The starting design is a helical minibinder of 76 residues, set against a class I glutamine amidotransferase from Parvibaculaceae.

The target sequence, possibly one domain of the protein: MKIGILKTGHIPRRLADRHPDYDVMFMNLLAGLGLDFDVYDVERGMFPPSVGAADGWLITGSACGAYEDHAWIPPLEDFIRDARAQSVRTIGICFGHQVLAQAMGARVEKFSGGRSMGAVDYDLPDIGRTLTLLAFHGDQVMTVPDGARVIASSSFCRIAGLAYDDDHGRPWAMSLQPHPEFDARYEVDLIDAYSDGLPGDAVEAAKASLSLPLANQTVADRMAAFFKTGLFDAA

The starting binder: SEYERALKEYKKMLDKLLEDYPDPENYKLLIELFKEKYKKYKKEGKLNYEQMMRKIMREAIPFVLKYIKEKRKEEQ

A model of the two together, with the target as the first chain:
């Protein structure tokens, strides 16, 4: 099954020696789950020719806000709406969660309550579980788009995941605010790279939380099942 | 046993958190904290294994951070 990765950002240049970029992080996360990948660097203007160029789409994270005036964002939102119109399964992570919601009419803002970082507990009511996943974001989706429902939340981030149905009630998209593609080593380095002006106690607590076990593989399995079936379970 | 698995997972977290401040006596106290919380939550019977371990591990983090903060003061 061919998945097109819509790459919307890059890791900080100074971290490139130590970590793979976001597209490779997702390829590693989803390895061995029956998926093949093509990469499109949409932040640099390299778009796929159509939504039909792949069997499904994965929108990566970015340091940009979805509401910022970048030339590549309006075409990306048009691409997302085309994916809905053709019922091509689409997953958005972090920025991808936000831009997917914005393309579908939701409001995305810099959150006045600050940033989420470290290992955060997300409630997934559809499966009755709490999953610990890595967070790194200052923006949030503030409204639920029509045709969507909340599938993940935390105490800090009410809309931490969305599932979308098309006009026929069929699933075509899902999204998550946290990063199943990050590992703890990347999260520490990312916190250090962007921690200027943050309270020292908050940074220390976020770093300490990275010793907790993470549910990255559980999310990977759900993402692969969604691409293959439109459902979150492989069964 | 479940207790032995739970303790092993908890120790992995402690080893990572205390990498720069190894102290057998404080490590012992944090193991005692684990034993008390494990017994408490098993007796209450309201949490499955995943929920209990997540709760115990998060509750231990402030105690570890307090210890590290105290050790930094001793180094001044």
């Amino acid at each position: 099954m061919k998945i097109g990765i819509l790459k919307t950002g890059h890791i900080p240049r100074r971290l490139a020696d130590r970590h793979p970029d976001y597209d490779v992080m997702f390829m590693n996360l989803l390895a061995g789950l029956g998926l093949d990948f093509d990469v499109y660097d949409v932040e640099r203007g390299m778009f796929p020719p159509s939504v039909g160029a792949a069997d499904g789409w994965l929108i990566t994270g970015s340091a940009c806000g979805a509401y910022e005036d970048h030339a590549w964002i309006p075409p990306l939102e048009d691409f997302i709406r085309d994916a809905r119109a053709q019922s091509v399964r689409t997953i958005g992570i972090c920025f991808g969660h936000q831009v997917l919601a914005q393309a579908m009419g939701a409001r995305v803002e810099k959150f006045s309550g600050g940033r989420s970082m470290g290992a955060v507990d997300y409630d997934l009511p559809d499966i009755g579980r709490t999953l610990t996943l890595l967070a790194f974001h200052g923006d949030q989706v503030m409204t639920v788009p029509d045709g969507a429902r909340v599938i993940a939340s935390s105490s800090f981030c009410r809309i931490a995941g969305l599932a979308y149905d098309d006009d026929h009630g069929r699933p075509w998209a899902m999204s998550l605010q946290p990063h199943p593609e990050f590992d703890a080593r990347y999260e520490v380095d990312l916190i250090d790279a962007y921690s200027d002006g943050l309270p020292g106690d908050a940074v220390e607590a976020a770093k300490a939380s990275l010793s907790l076990p993470l549910a990255n593989q559980t999310v990977a399995d759900r993402m692969a099942a969604f691409f293959k079936t439109g459902l979150f379970d492989a069964a | 046993s479940e207790y032995e698995r739970a303790l092993k997972e908890y120790k992995k977290m402690l080893d990572k958190l205390l990498e720069d401040y190894p102290d057998p006596e404080n490590y012992k106290l944090l193991i005692e904290l684990f034993k008390e919380k494990y017994k408490k939550y098993k007796k209450e019977g309201k949490l499955n294994y995943e929920q209990m371990m997540r709760k115990i591990m998060r509750e231990a983090i402030p105690f570890v951070l307090k210890y590290i903060k105290e050790k930094r003061k001793e180094e001044q």

Binder Met13, Lys16 and Leu17 in helix 1, and Met57, Ile61 and Leu65 in helix 3, rest along a target helix and loop, from Glu204 to Pro213. Around them are salt bridges: binder Glu50 to target Arg129, binder Arg54 and Arg58 to target Asp121, and binder Arg72 to target Glu204. All structures and binding outcomes here are computed, not measured. Below, residues are the binder's unless marked as the target's.

Is binding tighter, looser or the same with Ile61 to Leu and Ile68 to Leu? Looser, by prediction. Leu61 keeps target Ala208 and Leu212 and adds target Ser209, while position 68 loses its faint touch on target Glu204. Lys69 gains a salt bridge to target Asp201, but Lys16 leaves target Ser211. Leucine's different branching may fit less well, though neither edit is tested alone.

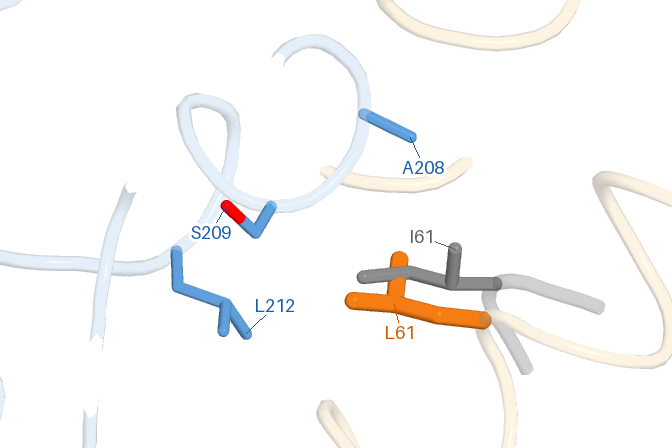
Ile61 to Leu, with the old side chain gray, the new one orange, and target Ala208, Ser209 and Leu212 blue. Only one of the repeated predictions is pictured each time, with dashes for its possible hydrogen bonds; a bond that most other predictions lack is treated as absent in the text.

Do Leu17 to Glu, Met57 to Lys and Ile68 to Glu damage binding? They do; predicted binding suffers badly, and no reliable pose emerges. Leu17 normally lies against target Ala208 and Ser211, and Met57 against target Leu212 and Pro213. Burying charges on this largely nonpolar surface is probably costly.

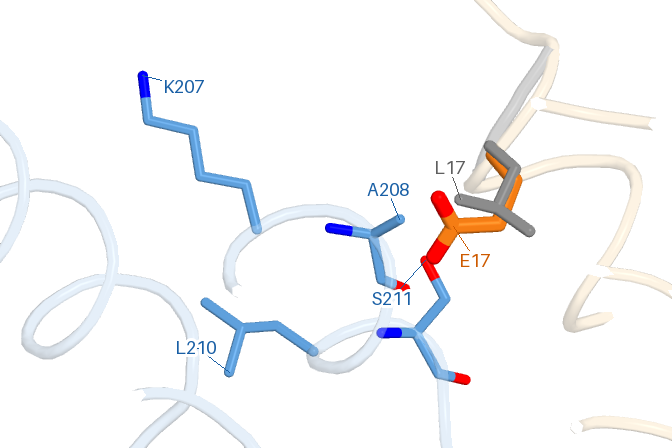
Leu17 to Glu, overlaid on the earlier pose, with target Lys207, Ala208, Leu210 and Ser211.

Do Ile61 to Leu and Leu65 to His leave binding intact? No, they are predicted to impair it severely, leaving the binder's placement uncertain. Leu65 covers target Glu204 and Ala208, a spot that may suit a polar ring poorly.

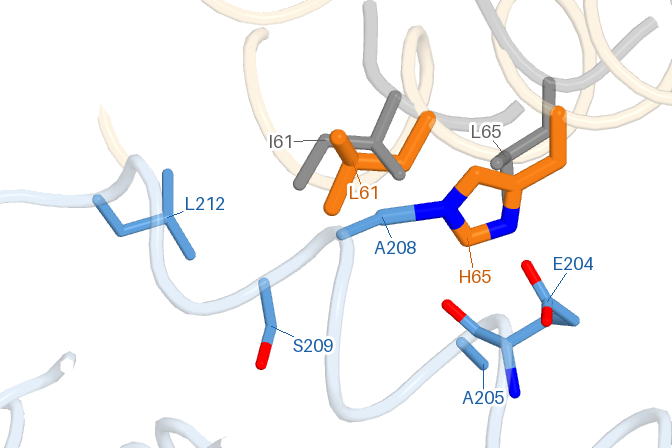
Leu65 to His and Ile61 to Leu, with target Glu204, Ala205, Ala208, Ser209 and Leu212.

Consider Asp20 to Asn, Asp23 to Glu and Glu25 to Lys, running from helix 1 through a loop into helix 2. Do they raise, lower or preserve binding? They raise predicted binding, making this the best design so far. None steadily touches the target before or after. Shedding negative charge may help near an acidic target surface.

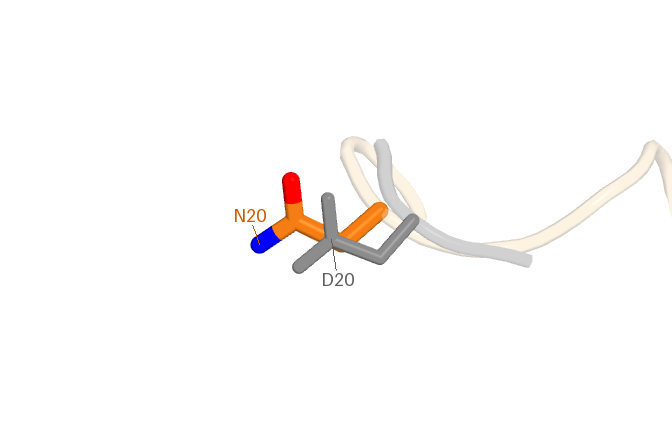
Asp20 to Asn, with no target residue close enough to draw.

Do Lys12 to Glu and Glu19 to Lys, in helix 1, affect binding? They seem to: modelled binding weakens, and both are dropped. Neither position holds a target contact in either form. Arg54 loses a hydrogen bond to the backbone of target Thr130, but the link to these edits is unclear.

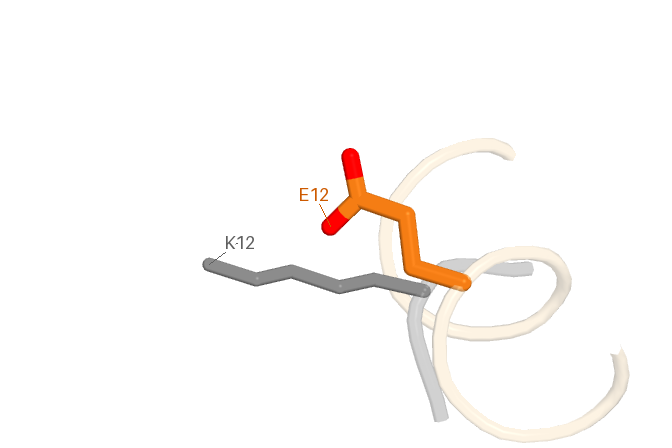
Lys12 to Glu, with no target residue within drawing range.

What is the verdict on Asn26 to Leu in helix 2 and Gln51 to Glu in helix 3? Predicted binding is tighter, and both carry forward. Neither site engages the target before or after. Ile61 picks up target Ser209 while Met57 lets go of target Leu212, an exchange that doesn't clearly explain the gain.

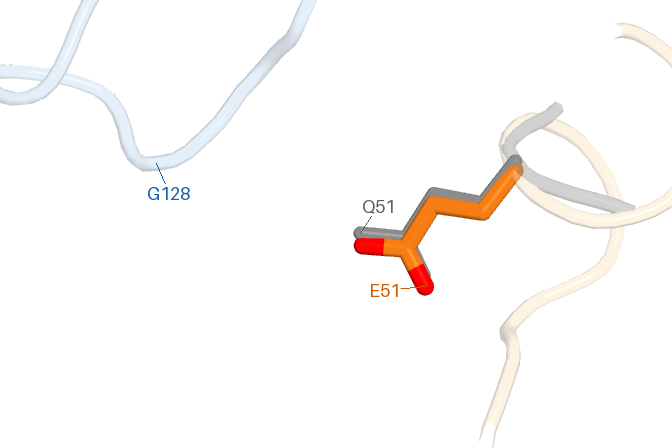
Gln51 to Glu, with target Gly128.

Does binding suffer from Pro62 to Thr and Glu70 to Lys? It doesn't; computed binding improves, giving a new best design so far. Neither position makes a lasting target contact, but replacing proline may steady helix 3. Met57 regains target Leu212, while Met13 loses that residue and Ile61 loses target Ser209.

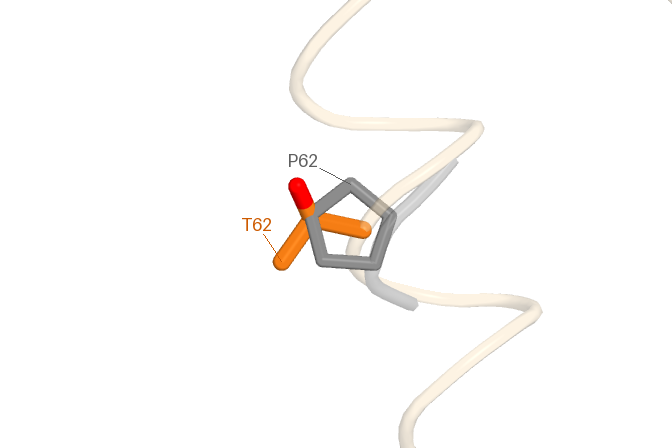
Pro62 to Thr, with no target residue near enough to show.

Does binding survive Leu17 to Gly, Ile61 to Arg and Leu65 to Trp? No, it is predicted to fall sharply, with no dependable pose. All three original side chains meet target Ala208. Glycine probably leaves a gap there, while arginine adds charge and tryptophan bulk.

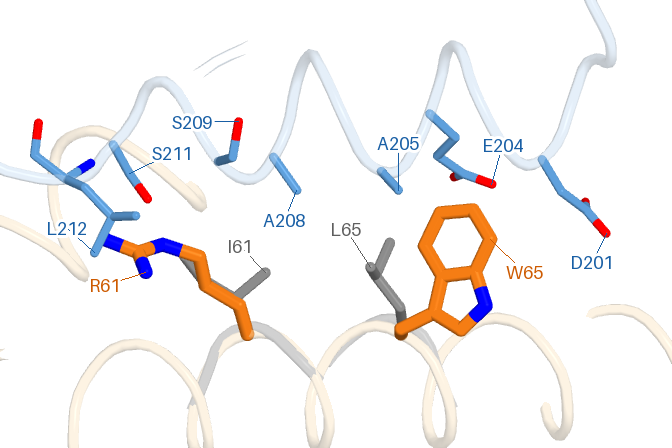
Leu65 to Trp and Ile61 to Arg, overlaid on the earlier pose, with target residues including Glu204, Ala208 and Leu212.

Take Ile61 to Arg, Leu65 to Phe and Lys69 to Leu. Does binding rise, fall or hold? It falls steeply in the prediction, and the binder cannot be placed with confidence. Although Leu17 stays, the fit around target Ala208 is probably disturbed, and leucine cannot keep Lys69's salt bridge to target Asp201.

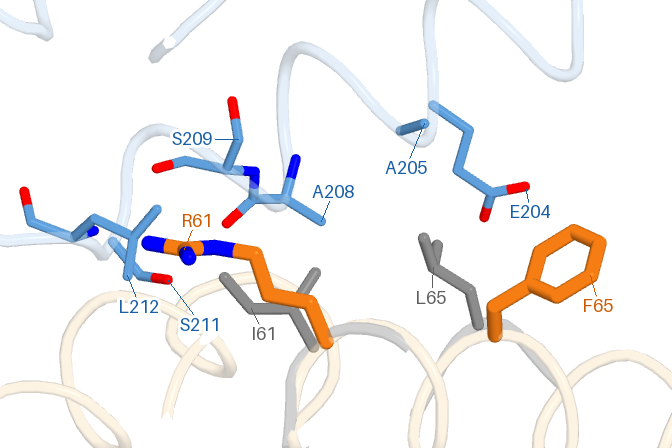
Leu65 to Phe and Ile61 to Arg, overlaid on the earlier pose, with target residues including Ala205, Ala208 and Leu212.

Do Glu50 to Asp, Ile61 to Leu and Arg72 to Glu make a difference? Apparently so: predicted binding weakens. The shorter Asp50 loses the salt bridge to target Arg129, and reversing the charge at 72 removes the one to target Glu204, which also loses a hydrogen bond from Tyr21. New contacts, Leu61 with target Ser209 and Met13 with target Leu212, seem not to compensate.

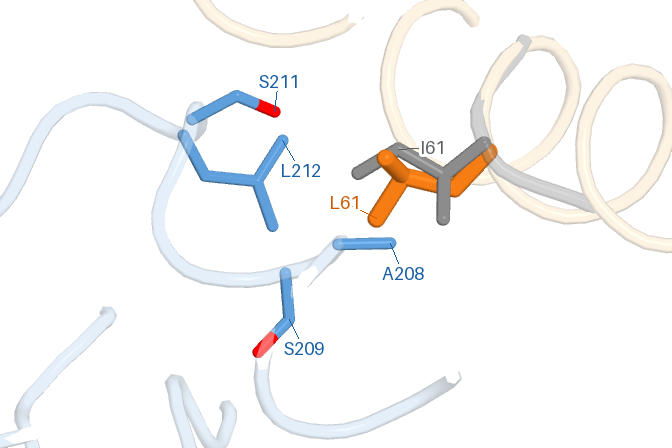
Ile61 to Leu, with target Ala208, Ser209, Ser211 and Leu212.

Tighter, looser or the same with Leu17 to Thr and Leu65 to Phe? Much looser, as modelled. Thr17 hydrogen-bonds to target Ser211, and Phe65 lies on target Asp201, Glu204 and Ala205, but both positions give up target Ala208. Ile61 gains target Ser209, while Tyr21, Arg54 and Met57 lose interactions. Polar bonds appear a poor trade for the original nonpolar fit.

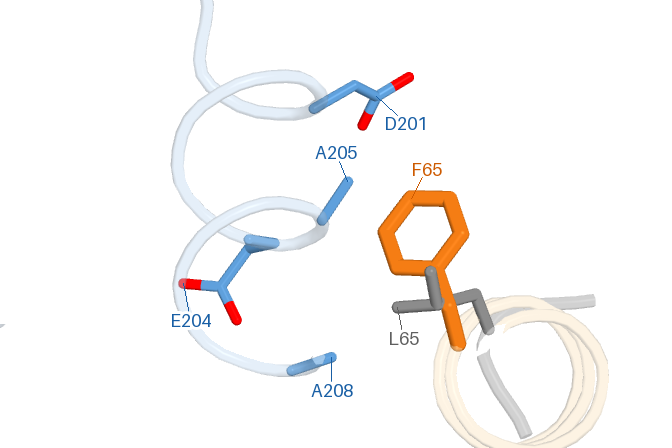
Leu65 to Phe, with target Asp201, Glu204, Ala205 and Ala208.

Do Met13 to Phe and Lys42 to Leu harm binding? They don't; predicted binding is about the same, though the variant is not kept. Phe13 retains target Ser211 and reaches target Leu212, while position 42, in helix 2, stays off the interface. Leu17 gains a backbone hydrogen bond to target Ser211, but Leu65 leaves target Ala208, so the changes may cancel.

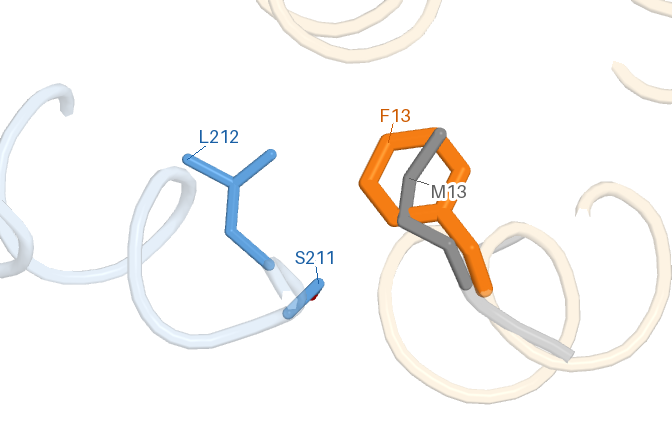
Met13 to Phe, with target Ser211 and Leu212.

Is binding left intact by Lys16 to Glu and Tyr21 to Glu? No, computed binding is greatly impaired. Glu16 still touches target Ser211, but loop position 21 loses its packing and hydrogen bond with target Glu204, which may repel the new glutamate. Met13 also shifts from target Ser211 to target Pro213, which Met57 releases.

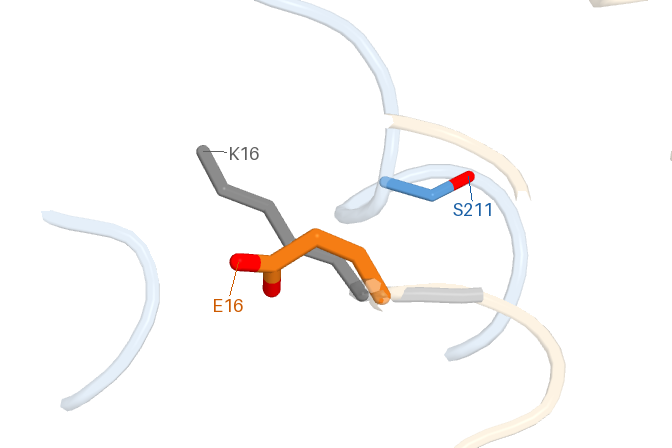
Lys16 to Glu, with target Ser211.

Consider Met13 to Gln, Lys16 to Thr and Leu65 to Asn. Do they raise, lower or preserve binding? They lower predicted binding drastically, leaving no trustworthy pose. Met13 and Lys16 normally lean on target Ser211, and Leu65 on target Glu204, Ala205 and Ala208. The replacements probably offer too little nonpolar surface.

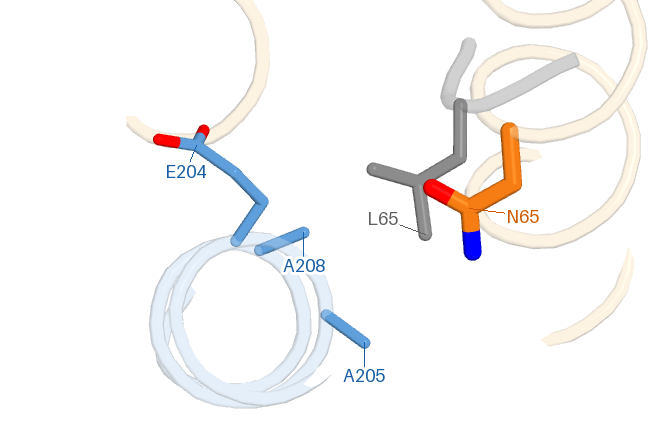
Leu65 to Asn, with target Glu204, Ala205 and Ala208.

Do Lys16 to Met and Arg54 to Lys alter binding? They seem to: it is predicted to weaken. Met16 keeps target Ser211. Lys54 keeps the hydrogen bond to target Thr130's backbone and adds one to target Thr132, but loses the salt bridge to target Asp121 and the packing on target Asp121 and Thr130. Arginine's broad, flat tip may suit these strands better.

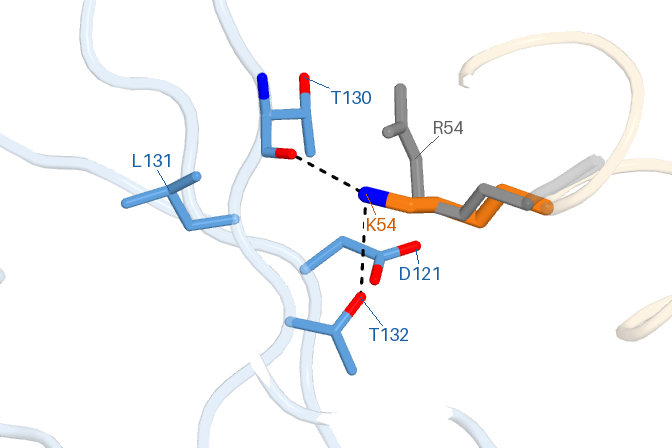
Arg54 to Lys, with target Asp121, Thr130, Leu131 and Thr132.

What is the verdict on Leu17 to Ala and Tyr21 to Arg? Predicted binding is far looser, with no convincing pose. Alanine is probably too short to cover target Ala208 as leucine does. Arginine could in principle pair with target Glu204, but it does not rescue this variant.

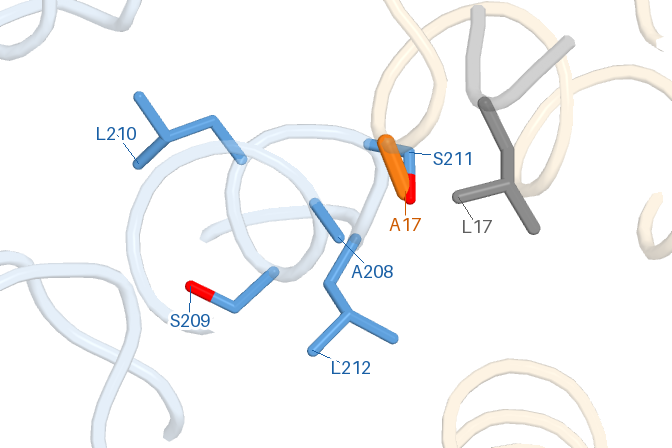
Leu17 to Ala, overlaid on the earlier pose, with target Ala208 through Leu212.

The best design overall carries Asp20 to Asn, Asp23 to Glu, Glu25 to Lys, Asn26 to Leu, Gln51 to Glu, Pro62 to Thr and Glu70 to Lys, and is predicted to bind far better than the start.

Its sequence: SEYERALKEYKKMLDKLLENYPEPKLYKLLIELFKEKYKKYKKEGKLNYEEMMRKIMREAITFVLKYIKKKRKEEQ

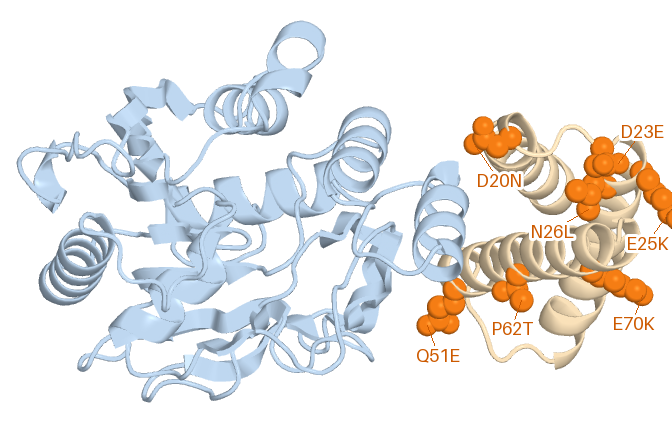
The final complex, with the target pale blue, the binder pale orange, and side chains that differ from the start as orange spheres.

Against this target, the predictions favor aliphatic side chains around target Ala208, Leu212 and Pro213, supplied by binder Leu17, Met57, Ile61 and Leu65. Met13 and Lys16 flank target Ser211, and position 13 appears to tolerate phenylalanine. At the rim they favor Tyr21 and Arg72 facing target Glu204, Lys69 facing target Asp201, Arg54 and Arg58 facing target Asp121, and Glu50 facing target Arg129.

Because the edits come in groups, individual roles remain inferences. Still, every predicted gain comes from positions without steady target contacts. The predictions therefore favor refining the surrounding scaffold, while avoiding charged, polar, tiny or aromatic replacements around target Ala208, and any shortening or charge reversal of the salt-bridging side chains.